The target was a putative pterin-4-alpha-carbinolamine dehydratase: MSLADNKCIPCRGGVPPLTESQAMNLLGQLDSSWELTNSATHLQRSYLFKNFVHAMDFANKLADVAEEEGHHPELHIGWGKCTVDLWTHKINGLTESDFFLAAKSDRVLEIVRSATEGIQP

The starting binder was a 119-residue nanobody: QVQLQESGGGLVQAGGSLRLSCAASGYTEGIYSRAWYRQAPGKEREFVAAIDIDGITDYADSVKGRFTISRDNAKNTVYLQMNSLKPEDTAVYYCAAYVKRDGRYKVYWGQGTQVTVSS

The site comprised a target helix carrying Glu20, Met24, Leu27 and Gly28, and a neighboring strand and loop running from Glu35 to Ala40. The binder's CDR3 followed the strand and reached onto the helix, which CDR1 and the framework also touched. Residues are numbered sequentially along each chain, not by an antibody scheme. All structures and outcomes here were computed, not measured.

## Variant 1: Lys106Arg

Binder Lys106, in CDR3, hydrogen-bonded to the backbone of target Ser32. With arginine there, predicted affinity seemed about the same as that of the reference, meaning the best design so far, and the substitution was not kept. Arginine preserved the bond and added packing against target Glu35, to no evident benefit.

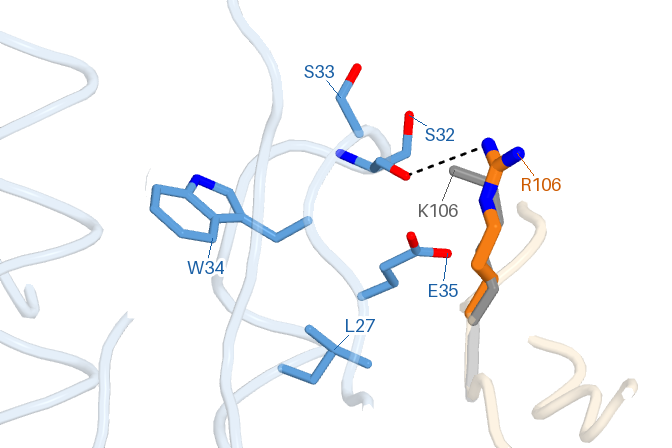
Lys106Arg is shown with the old side chain in gray, the new one in orange, and target residues including Ser32 and Glu35 in blue. Dashes in these pictures mark polar contacts in a single prediction; the description keeps to bonds found in a majority of the models.

## Variant 2: Gly103Leu+Tyr105His

In CDR3, Gly103 and Tyr105 made backbone hydrogen bonds with target Ser39 and Leu36, respectively. The tyrosine also hydrogen-bonded to target Glu20 and lay against Glu20, Met24, Leu36, Ser39 and Ala40. The prediction for this pair was sharply reduced binding. No reliable bound arrangement emerged, and either substitution could have been responsible.

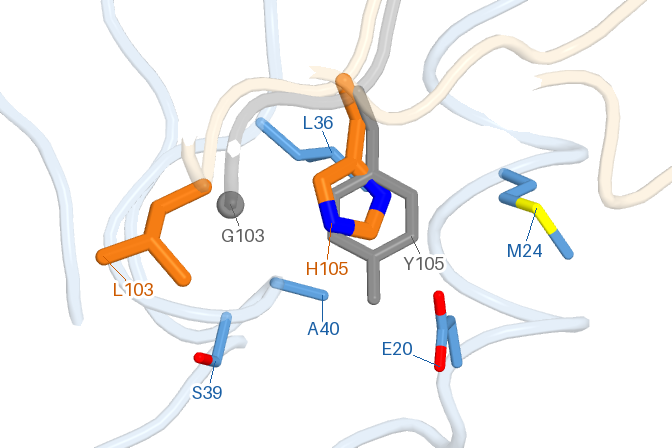
Gly103Leu+Tyr105His is shown with target Glu20, Met24, Leu36 and Ser39.

## Variant 3: Tyr98Leu+Arg104Tyr

Also in CDR3, Tyr98 rested on target Met24, while Arg104 formed a salt bridge with target Glu35, touched Thr37 and hydrogen-bonded to Gln44. Replacing both seemed to hurt predicted binding badly. The binder could not be placed with confidence, and the two effects could not be separated.

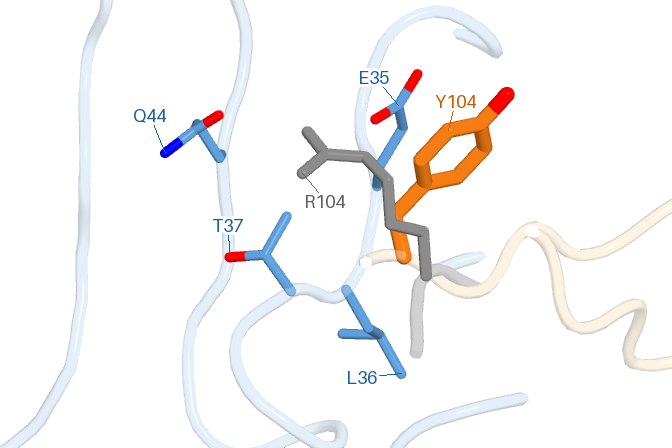
Arg104Tyr is shown with target Glu35, Thr37 and Gln44.

## Variant 4: Arg104Tyr+Lys106Asn

This pair removed two positive charges from CDR3: Arg104, partner of target Glu35, and Lys106, which reached target Ser32. The computed effect on binding was strongly detrimental. There was no dependable complex to inspect, but losing charge beside an acidic residue was a plausible cause.

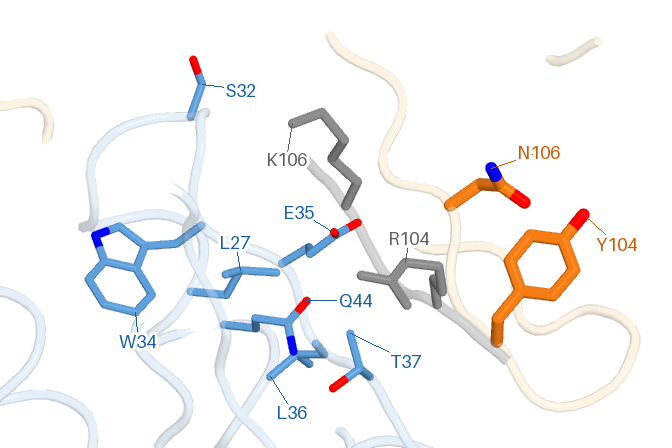
Arg104Tyr+Lys106Asn is shown with target Ser32, Glu35, Thr37 and Gln44.

## Variant 5: Tyr105His

Here the only residue replaced was binder Tyr105, which spanned the target from Glu20 and Met24 to Leu36. With histidine installed, the nanobody was expected to be a far inferior binder. It found no convincing placement, so this substitution was damaging even without Gly103Leu. The smaller, more polar ring probably filled the space between helix and strand poorly.

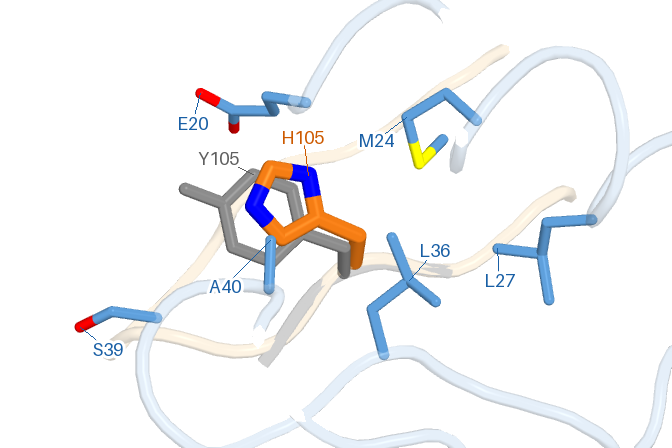
Tyr105His is shown with target Glu20, Met24 and Leu36.

## Variant 6: Gly103Ser+Arg104Met

Binder Gly103 paired with the backbone of target Ser39, and Arg104 with the charge of target Glu35. When serine and methionine were introduced, modelled binding was greatly weakened. The bound geometry became uncertain. Methionine is long but cannot form a salt bridge, and serine may have restricted the loop, though neither was tested alone.

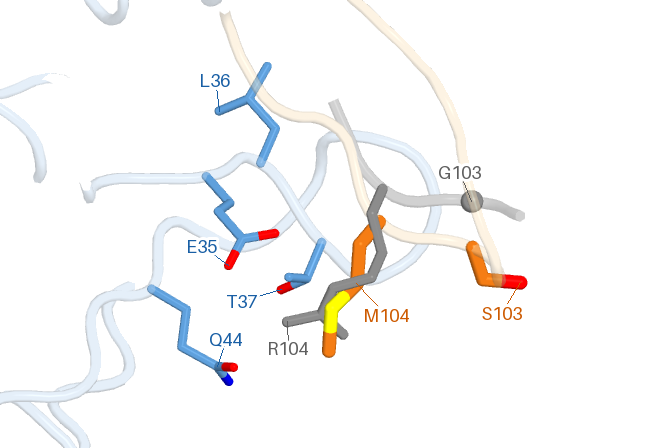
Gly103Ser+Arg104Met is shown with target Glu35, Thr37 and Gln44.

## Variant 7: Arg104Tyr

This variant changed only binder Arg104, which engaged target Glu35, Thr37 and Gln44. Predicted affinity was far lower, and the starting design remained the reference. With no trustworthy placement, the cause could only be inferred, but a neutral ring is a poor stand-in for a flexible cation beside glutamate. This substitution alone could account for variants 3 and 4.

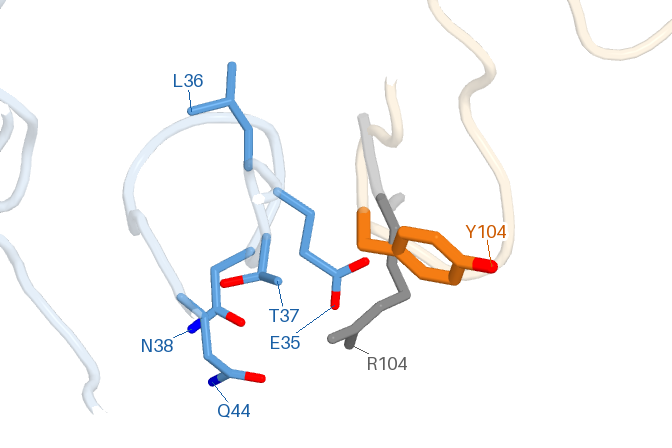
Arg104Tyr is shown with target Glu35, Thr37, Asn38 and Gln44.

## Variant 8: Tyr32Ile

Binder Tyr32, in CDR1, leaned on target Met24. The prediction for isoleucine was greatly enhanced binding, and this variant became the reference. Ile32 still touched Met24, while binder Lys100 gained a salt bridge with target Glu20. A compact aliphatic side chain may have suited the methionine better and let neighboring CDR3 settle.

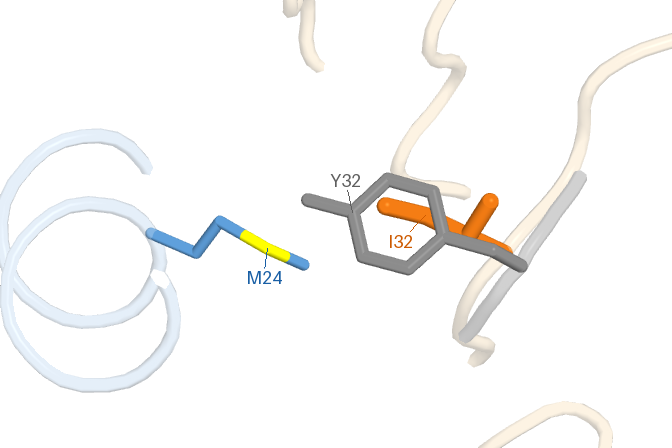
Tyr32Ile is shown with target Met24.

## Variant 9: Tyr105Phe+Val107Lys

Binder Tyr105 hydrogen-bonded to target Glu20, and Val107, further along CDR3, sat against target Leu27. The double substitution seemed to hurt modelled binding severely, leaving no credible complex. Phenylalanine lacks the hydroxyl, and lysine would bring charge to a hydrophobic contact, so either could have mattered.

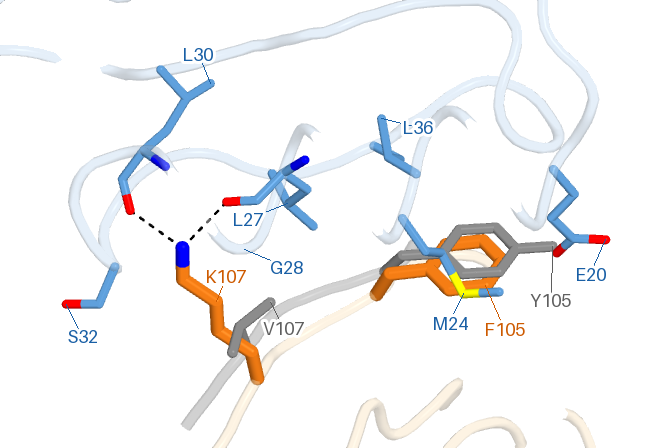
Tyr105Phe+Val107Lys is shown with target Glu20, Met24, Leu27 and Leu36.

## Variant 10: Arg104Trp+Tyr105Val

In the reference, Arg104 contacted target Glu35 and Thr37, and Tyr105 bridged helix and strand. The predicted effect of replacing both was detrimental. Trp104 lay against target Glu35, Thr37 and Gln44 without a salt bridge, and Val105 retained only the Leu36 contacts. Binder Lys106 now paired with Glu35, and binder Tyr37 bonded to the backbone of target Asn25. These contacts, or the presence of Ile32, may explain why the loss was milder than earlier ones at these positions.

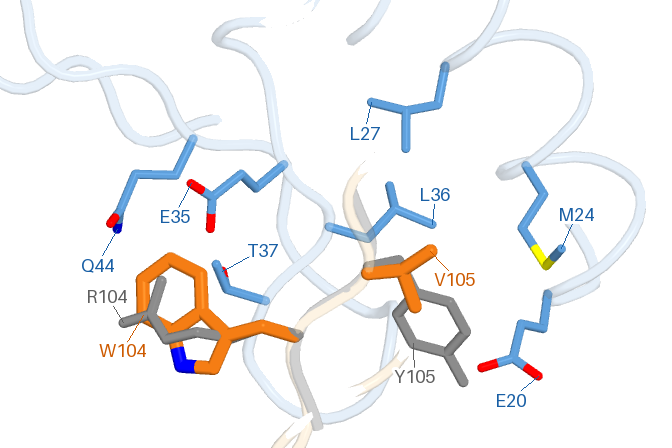
Arg104Trp+Tyr105Val is shown with target Glu20, Glu35, Leu36 and Thr37.

## Variant 11: Val107Ile

Binder Val107 touched target Leu27. With isoleucine installed, the design was predicted to be an inferior binder. The Leu27 contact survived, but binder Lys100 lost its salt bridge to target Glu20. The extra bulk may have nudged CDR3 out of position.

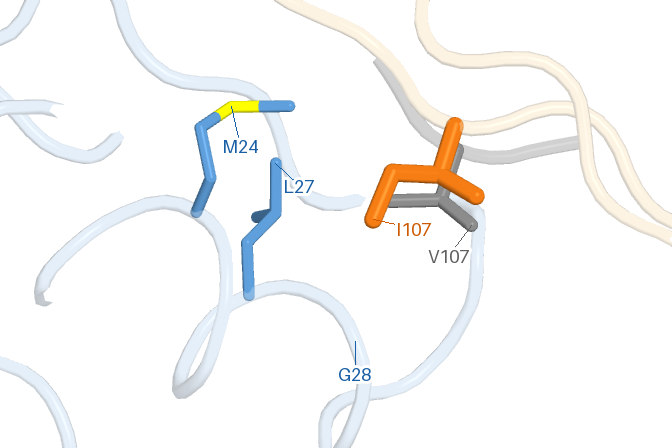
Val107Ile is shown with target Met24, Leu27 and Gly28.

## Variant 12: Tyr98Phe

In the reference, Tyr98 covered target Met24 and Gly28 and hydrogen-bonded to the Met24 backbone. When phenylalanine was introduced, computed binding improved, and the substitution joined Ile32 in the reference.

Phe98 contacted target Met24 and Leu27. In the binder's framework, Tyr37 regained its bond to the backbone of target Asn25, and Phe47 met the same residue. Removing the hydroxyl probably let the ring fit this hydrophobic patch better. The Lys100 salt bridge disappeared, suggesting that it was dispensable.

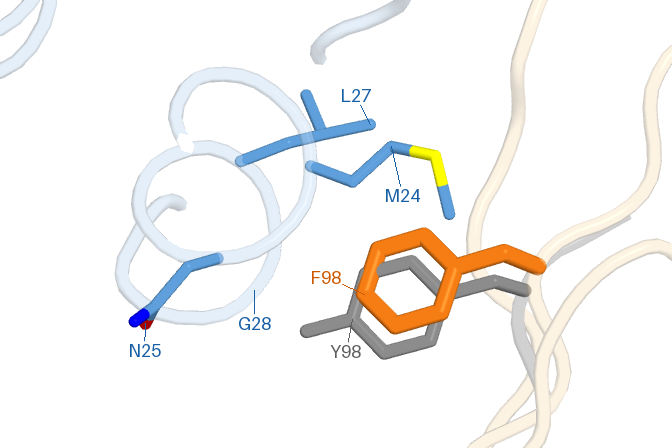
Tyr98Phe is shown with target Met24, Asn25, Leu27 and Gly28.

## Variant 13: Ser33Asn

Binder Ser33, in CDR1, only grazed target Met24. The asparagine variant's predicted affinity seemed about the same, so the reference stood. Asn33 made fuller contact with Met24, binder Asp58 hydrogen-bonded to target Asn25, and the Lys100 salt bridge returned. The contacts did not explain why no gain followed.

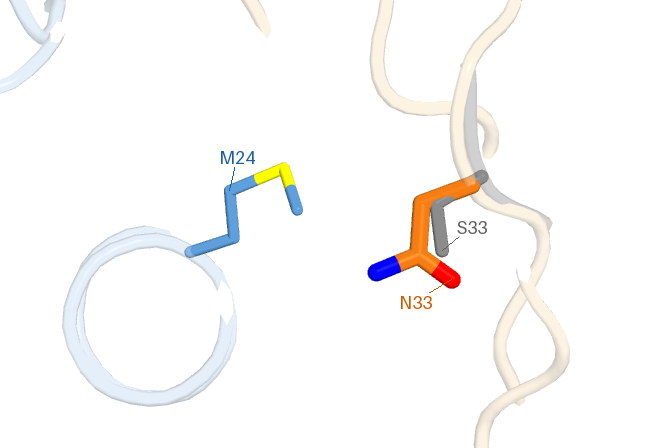
Ser33Asn is shown with target Met24.

## Variant 14: Phe98Leu+Lys106Arg

Binder Phe98 lay on target Met24 and Leu27, and Lys106 by now formed a salt bridge with target Glu35. The prediction for the pair was much reduced binding. Leu98 reached only Met24, while Arg106 bonded to the backbone of target Ser32 and touched Glu35 without a salt bridge. CDR3 also lost contacts with target Asn38 and Ser39. Since Lys106Arg had been neutral, loss of the ring was the likelier cause, although that test used a different reference.

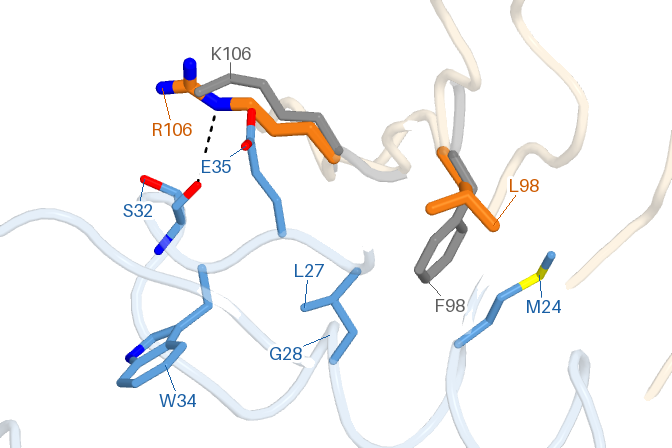
Phe98Leu+Lys106Arg is shown with target Met24, Leu27, Ser32 and Glu35.

## Variant 15: Tyr105Glu

Binder Tyr105 still hydrogen-bonded to target Glu20 and nestled among Met24, Leu36, Ser39 and Ala40. The modelled effect of glutamate on binding was strongly detrimental. Glu105 held on to Leu36 but put a negative charge close to Glu20, and binder Gly103 lost its backbone bonds to target Asn38 and Ser39. Repulsion probably compounded the loss of ring packing.

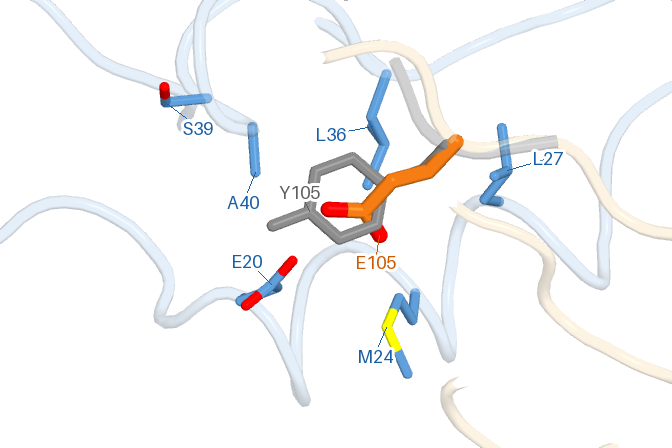
Tyr105Glu is shown with target Glu20, Met24, Leu36 and Ser39.

## Variant 16: Ser33Arg+Val107Ala

Binder Ser33 scarcely reached target Met24, while Val107 rested on target Leu27. With arginine and alanine installed, the design was predicted to be a superior binder, and both were kept.

Arg33 hydrogen-bonded to target Ser21 and Asn25 and lay along Ser21 and Met24, whereas Ala107 only brushed Leu27. Binder Tyr37 gained contact with target Gln29, and binder Asp58 a hydrogen bond to Asn25. Arginine's reach to the polar residues of the helix plausibly helped, but neither substitution was tested alone.

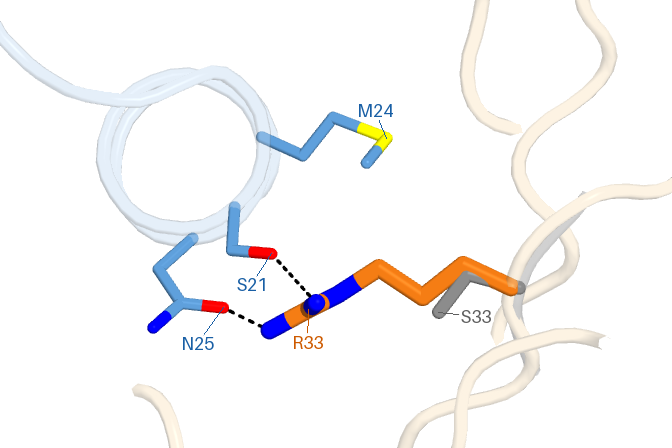
Ser33Arg is shown with target Ser21, Met24 and Asn25.

## The final design

Variant 16 was the best overall, carrying Tyr32Ile+Ser33Arg+Tyr98Phe+Val107Ala, and was predicted to bind far better than the starting design.

Its sequence was: QVQLQESGGGLVQAGGSLRLSCAASGYTEGIIRRAWYRQAPGKEREFVAAIDIDGITDYADSVKGRFTISRDNAKNTVYLQMNSLKPEDTAVYYCAAFVKRDGRYKAYWGQGTQVTVSS

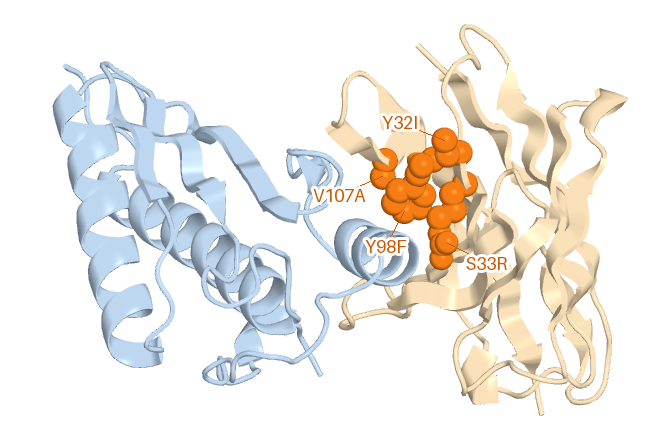
The final complex is shown with the target in pale blue, the binder in pale orange, and side chains that differ from the start as orange spheres.

## What this target wants

Along the target's strand, the predictions favored keeping binder Gly103, Arg104 and Tyr105. Arginine supplied a positive charge for target Glu35, and tyrosine a large ring between helix and strand with a hydrogen bond to Glu20. Glycine provided backbone pairing, though it was never varied alone.

Around target Met24 and Leu27, the predictions favored hydrophobic side chains on the binder: isoleucine at 32 and phenylalanine at 98. They also favored a long hydrogen-bond donor at 33, reaching target Ser21 and Asn25, in combination with a small residue at 107.

They disfavored neutral replacements at binder position 104, smaller or acidic residues at 105, added bulk at 107 and, less certainly, loss of the ring at 98.